Q: What are the two sequences?

A: The target is a bacterial TfoX N-terminal domain-containing protein, possibly just one domain of it: MPVDSFLPFVLERLATLPELRSKRMFGGYGLYSGKVFFGIVFDGRLYFKTHPATLAGYLDRHAEVFAPSEKQVLQNYREVPVEILEDADSLVIWAKAAVQS

The starting binder is a 123-residue nanobody: QVQLVESGGGLVQAGGSLRLSCAASGSGFSSAALGWYRQAPGKERELVAAITSGGSANYADSVKGRFTISRDNAKNTVYLQMNSLKPEDTAVYYCNFNSNVWALYAGGGVSYWGKGTPVTVSS

Q: Where do they meet?

A: The target's site combines strand residues, including K23, M25, F37, I40, K49 and Y77, with loops bearing F26, F66, Q72 and L74. The nanobody's CDR2 lies beside K23 and F26, while CDR3 sets W102 among hydrophobic side chains. Nanobody numbering is sequential along the chain. All structures and binding effects here are computed rather than measured, with a model scoring each interface. Each mutant is compared with the template, the best design so far.

Q: What happens with S56→D/Y105→D/A106→P?

A: Computed binding goes down sharply. In the template, CDR3's Y105 rests against the target's M25, F26 and F37, A106 meets F37 and Y77, and CDR2's S56 grazes F26. The mutant has no reliable placement, so its new contacts are unknown. Putting a charge against hydrophobic residues is a plausible cost.

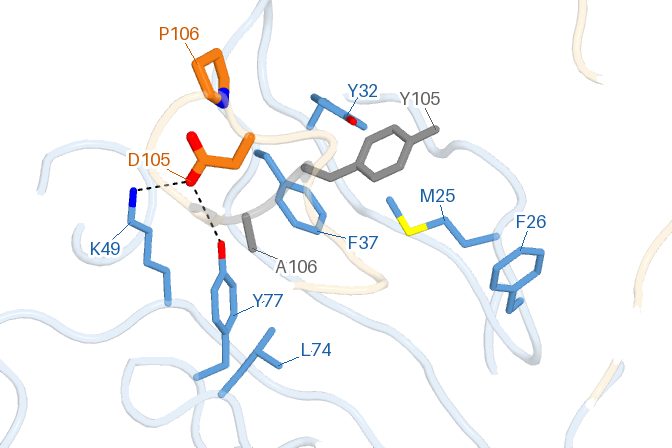
Y105→D/A106→P near target M25, F26, F37 and Y77, with old side chains gray, new ones orange and target residues blue. Only one of the repeated predictions is pictured each time, with dashes for its possible hydrogen bonds; the description keeps to bonds found in a majority of the models.

Q: And Y59→T/S99→F/Y105→R?

A: It is far inferior by the score, with no dependable pose. Arginine is long but may poorly replace Y105's ring on that nonpolar patch. CDR2's Y59 bonds to target K23 through its backbone, and CDR3's S99 only brushes K71, so contacts say little about those two mutations.

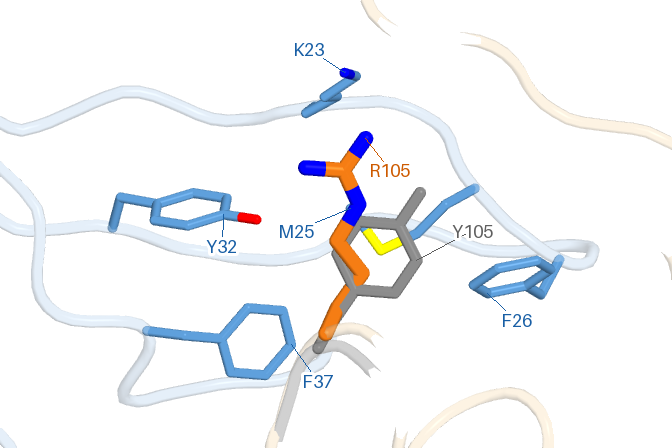
Y105→R beside target M25, F26 and F37.

Q: What about N58→S/N100→G/Y105→S?

A: Computed binding drops steeply, and the pose is uncertain. The template's N58, in CDR2, hydrogen-bonds to target K23 and the R24 backbone and touches F26. CDR3's N100 meets Q72 and bonds to the V73 backbone. All three replacements are smaller, so they probably give up both polar and nonpolar contact.

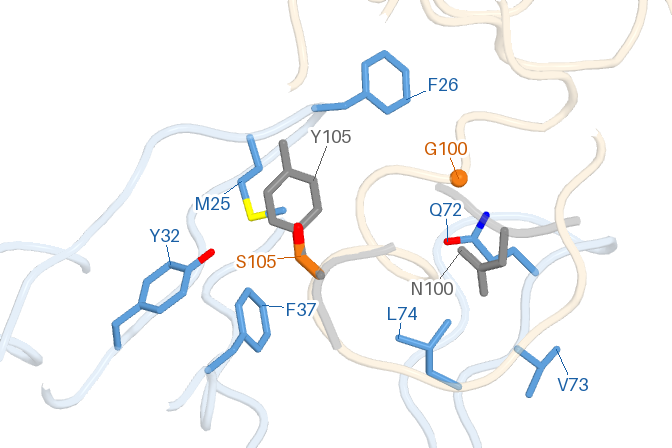
Y105→S/N100→G with target M25, F26, F37, Q72 and V73.

Q: How does N58→D/V101→A/A103→V fare?

A: By the score it is much inferior, and it finds no convincing position. Aspartate might suit target K23, but it lacks asparagine's hydrogen-bond donor. In CDR3, alanine offers target F26 less surface than V101 does, and valine adds bulk where A103 skims L74. Any of these could matter.

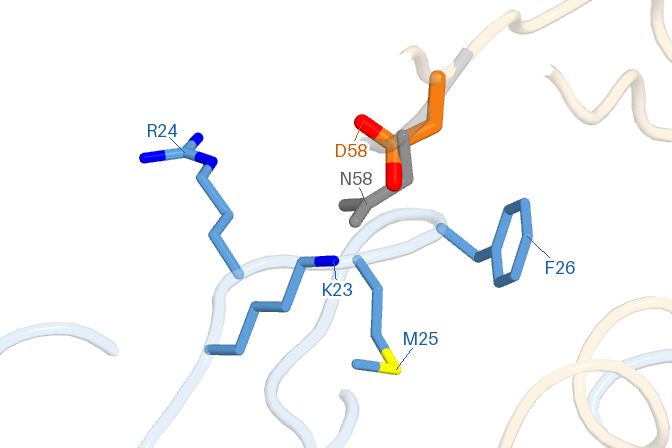
N58→D beside target K23, R24 and F26.

Q: What does A57→T/N100→F/A106→D do?

A: Computed binding goes up, and this becomes the template. F100 gives up asparagine's hydrogen bond but spreads its ring across the target's F66, P68, Q72, V73 and L74. D106 loses alanine's contact with F37, keeps Y77, and adds a salt bridge to K49 and a hydrogen bond to N76. CDR2's T57 newly grazes F26.

Elsewhere, the binder's framework residue D61 gains a salt bridge to target R21, while W102 loses F42 and L74. Wider hydrophobic contact and paired charges probably outweigh the losses, though no single mutation can be credited.

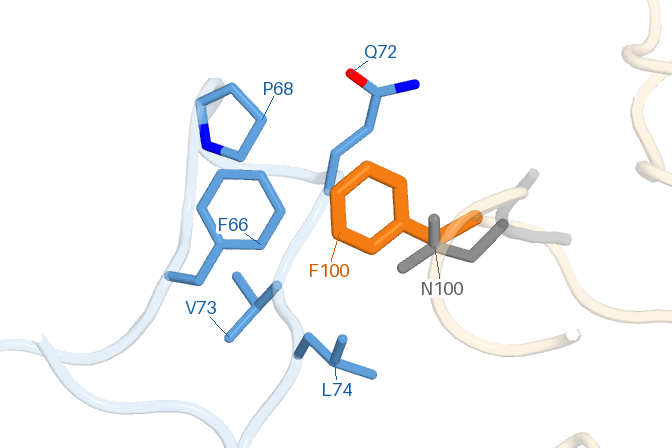
N100→F among target F66, P68, Q72, V73 and L74.

Q: Next, F100→N/W102→F/A103→V?

A: This mutant is greatly inferior by the score and lacks a trustworthy pose. Reverting position 100 removes the ring from the target's loops. W102 touches target M25, F26, G28, Y29, F37, I40 and F66, a space that phenylalanine may underfill. Valine again enlarges position 103 beside L74.

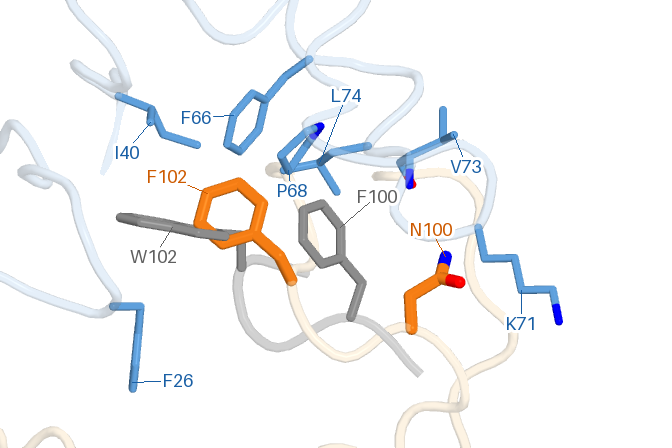
W102→F/F100→N laid onto the template's pose, with target F26, I40, F66, P68 and L74.

Q: And Y59→W/V101→A/D106→F?

A: There is a large fall in computed binding, with no clear placement. Phenylalanine could lie against target Y77, but it cannot reproduce D106's salt bridge to K49 or bond to N76. Alanine again trims the side chain facing F26, and tryptophan's effect on the backbone bond to K23 is unknown.

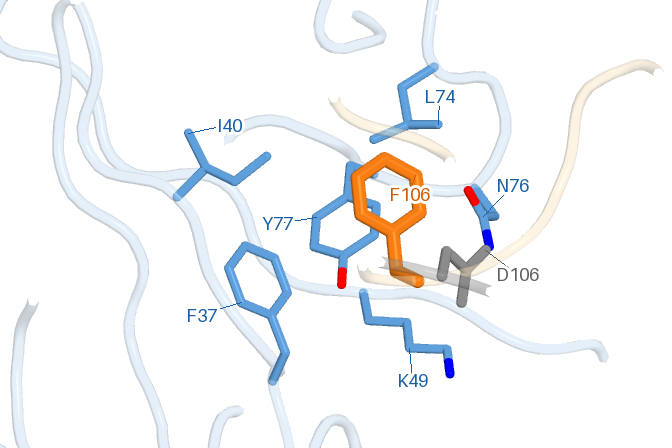
D106→F laid onto the template's pose, near target K49, N76 and Y77.

Q: What comes of A50→F/T52→V/T57→D?

A: The score rates it far inferior, leaving the pose unresolved. All three CDR2 positions border target F26, T52 closely and the others lightly. A ring at 50 might crowd it, valine removes T52's hydroxyl, and aspartate brings a charge nearby.

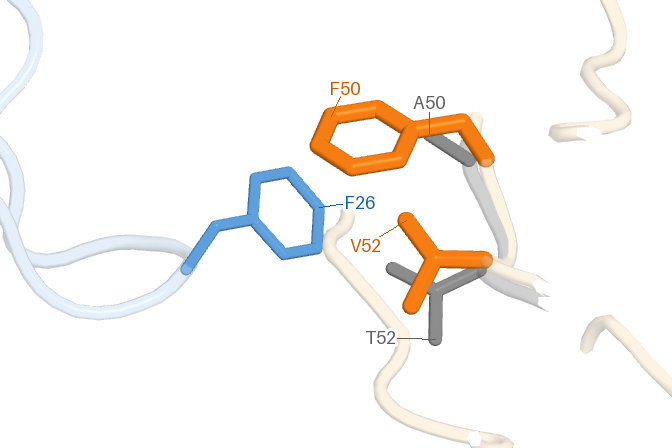
T52→V/A50→F laid onto the template's pose, beside target F26.

Q: How about S56→T/F100→L/Y105→F?

A: Computed binding goes down a long way, and no firm pose emerges. Each change is conservative. Threonine adds a methyl where S56 now rests on target F26, leucine may cover the F66 to L74 loops less well than a flat ring, and phenylalanine lacks only Y105's hydroxyl. The contacts do not explain so large a drop.

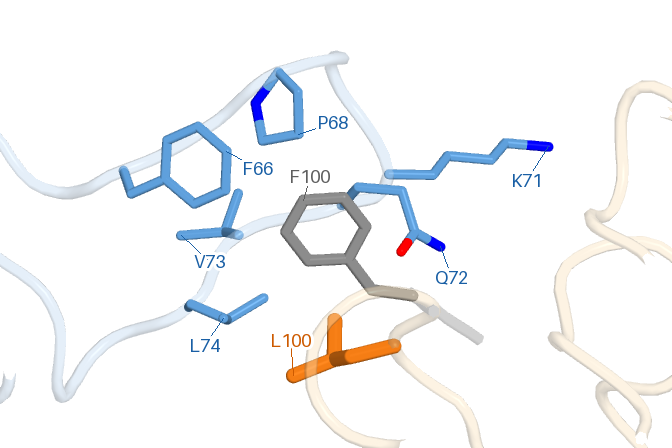
F100→L with target F66, P68, Q72, V73 and L74.

Q: What about W102→V/Y105→V/D106→S?

A: It is inferior by a wide margin in the score, with no credible placement. Valines are hydrophobic but probably too short to replace two rings around target M25, F26 and F37. Serine also removes the charge that pairs with K49.

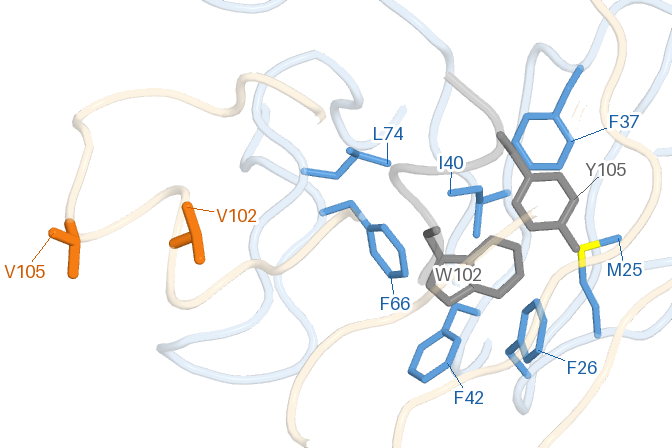
W102→V/Y105→V laid onto the template's pose, with target M25, F26, F37 and I40.

Q: And G54→D/S56→R/S111→G?

A: This one is superior by the score, so all three mutations carry forward. R56 lightly touches target F26 and G27, where serine sat more firmly against F26. Position 54 in CDR2 and position 111 in CDR3 have no steady target contact before or after. The contacts leave the gain unexplained, though altered loop shape is possible.

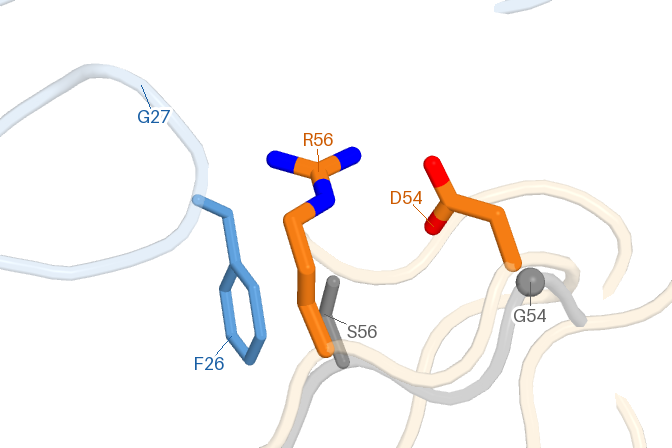
S56→R/G54→D with target F26 and G27.

Q: What follows from T52→V/R56→Y/Y105→G?

A: Computed binding falls heavily, and the placement is unreliable. Glycine removes the whole side chain that meets target M25, F26 and F37, a likely cost. Valine and tyrosine also alter two CDR2 neighbors of F26, with effects that cannot be separated.

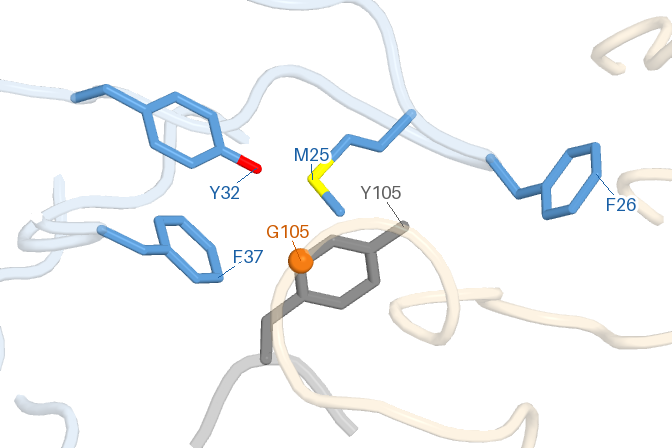
Y105→G beside target M25, F26 and F37.

Q: And from R56→F/S99→Y/D106→E?

A: The mutant is much inferior by the score, without a settled pose. Glutamate keeps the charge, but its extra carbon may spoil D106's fit among target K49, L74, N76 and Y77. New rings at 56, near F26 and G27, and at 99, near K71 and Q72, might also crowd the interface.

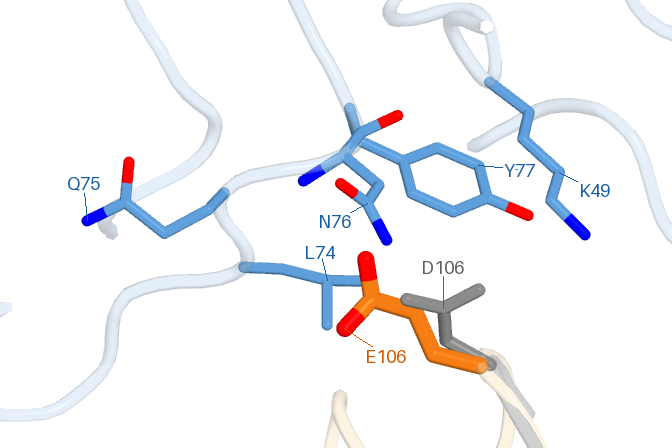
D106→E laid onto the template's pose, with target K49, L74, N76 and Y77.

Q: How does R56→K/T57→I/N58→T compare?

A: Computed binding is far lower, and the pose is in doubt. The template's N58 hydrogen-bonds to target K23 and lies against M25 and F26. Shorter, branched threonine may not reach the same partners. Positions 56 and 57 make only slight contact, which reveals little about lysine or isoleucine there.

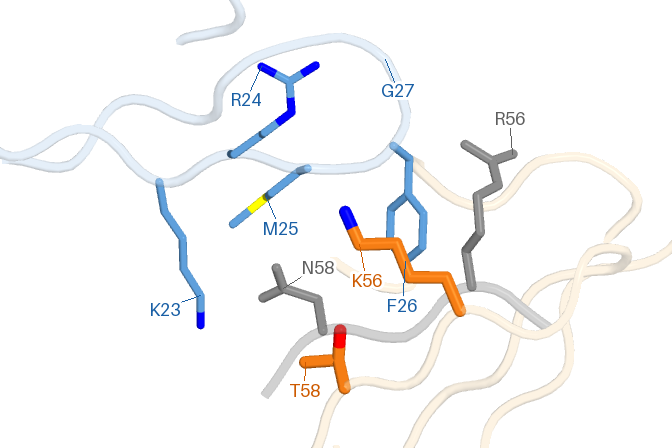
N58→T/R56→K with target K23, M25, F26 and G27.

Q: What happens with T52→S/Y59→V/G109→A?

A: Computed binding goes up, making this the template. S52 stays against target F26 and keeps a hydroxyl. V59 retains the bond to K23, consistent with a backbone interaction that needs no aromatic ring. CDR3's position 109 still has no steady target contact. With these contacts unchanged, the source of the gain is unclear.

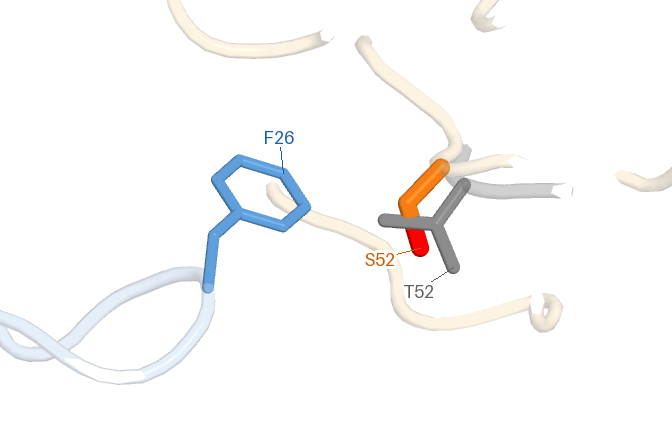
T52→S beside target F26.

Q: What about V101→M/A103→F/Y105→I?

A: By the score it is far inferior, with no secure placement. All three replacements are hydrophobic, so shape may be the problem. Methionine lengthens the side chain against target F26, phenylalanine adds much bulk beside L74, and isoleucine lacks the flat face Y105 offers M25, F26 and F37.

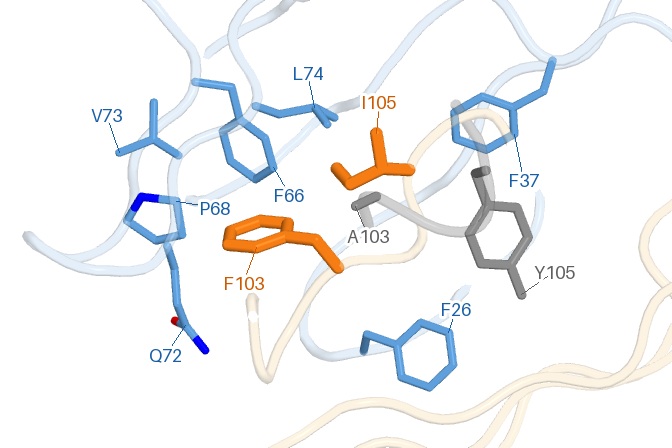
Y105→I/A103→F laid onto the template's pose, with target F26, F37, F66 and L74.

Q: And S52→R/R56→Y/A103→V?

A: Computed binding goes down substantially, and the pose is undetermined. The template's S52 and R56 both now sit against target F26, and arginine may be too large for serine's place. Valine at 103, near L74, appears in another inferior mutant, but never alone.

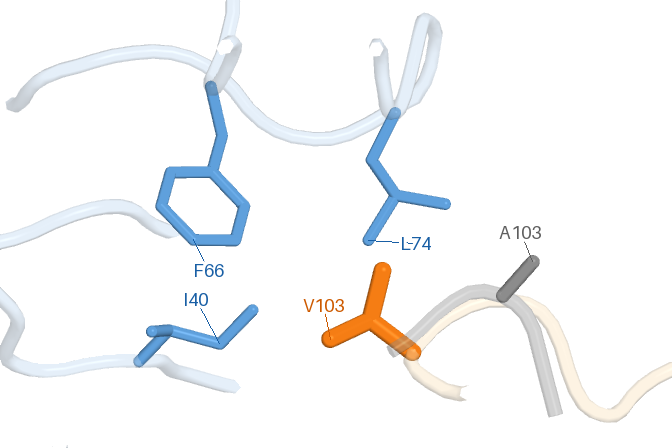
A103→V laid onto the template's pose, with target I40, F66 and L74.

Q: How does S52→P/A103→S/Y105→I do?

A: It is markedly inferior by the score and cannot be placed reliably. Proline may distort CDR2 beside target F26, serine brings polarity near L74, and isoleucine again removes the ring from M25, F26 and F37.

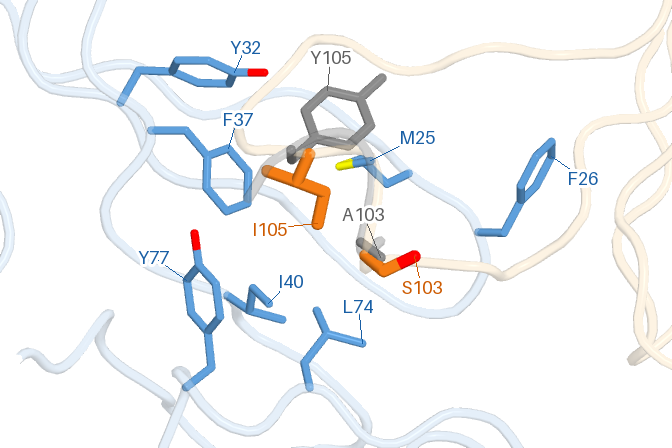
Y105→I/A103→S with target M25, F26, F37 and L74.

Q: Which design is best overall?

A: The template carrying T52→S/G54→D/S56→R/A57→T/Y59→V/N100→F/A106→D/G109→A/S111→G is far superior to the start by the score, and its predicted interface is confident.

Its sequence is: QVQLVESGGGLVQAGGSLRLSCAASGSGFSSAALGWYRQAPGKERELVAAISSDGRTNVADSVKGRFTISRDNAKNTVYLQMNSLKPEDTAVYYCNFNSFVWALYDGGAVGYWGKGTPVTVSS

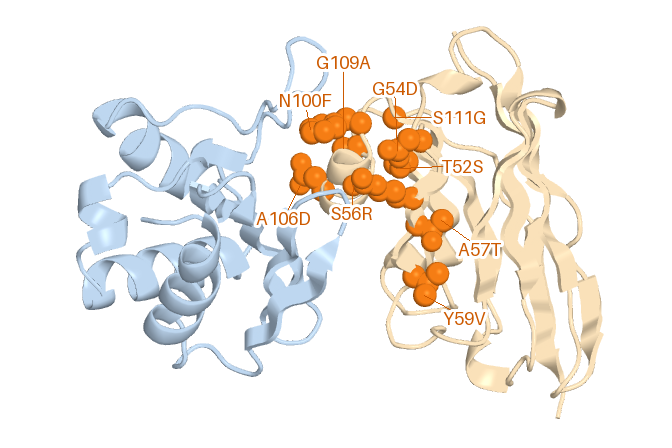
The final complex, with the target pale blue, the binder pale orange and side chains that differ from the start as orange spheres.

Q: What does this target want from a binder?

A: The predictions favor an aromatic CDR3: W102 among the target's M25, F26, F37, I40 and F66, Y105 against M25, F26 and F37, and F100 across the loops bearing P68 and L74. Target F26 is further enclosed by the binder's small A50 and S52, along with R56, N58 and V101.

Polar partners complete the predicted interface. The binder's short, acidic D106 pairs with target K49 and bonds to N76, D61 pairs with R21 and K23, and both N58 and the backbone of V59 bond to K23.

The predictions disfavor shrinking or replacing the three rings, changing N58 or D106, and adding bulk at 50, 52, 99 or 103. Since mutations always come in threes, these are patterns rather than isolated effects. Even so, every mutant that replaces Y105, including the one with phenylalanine, has far lower computed binding.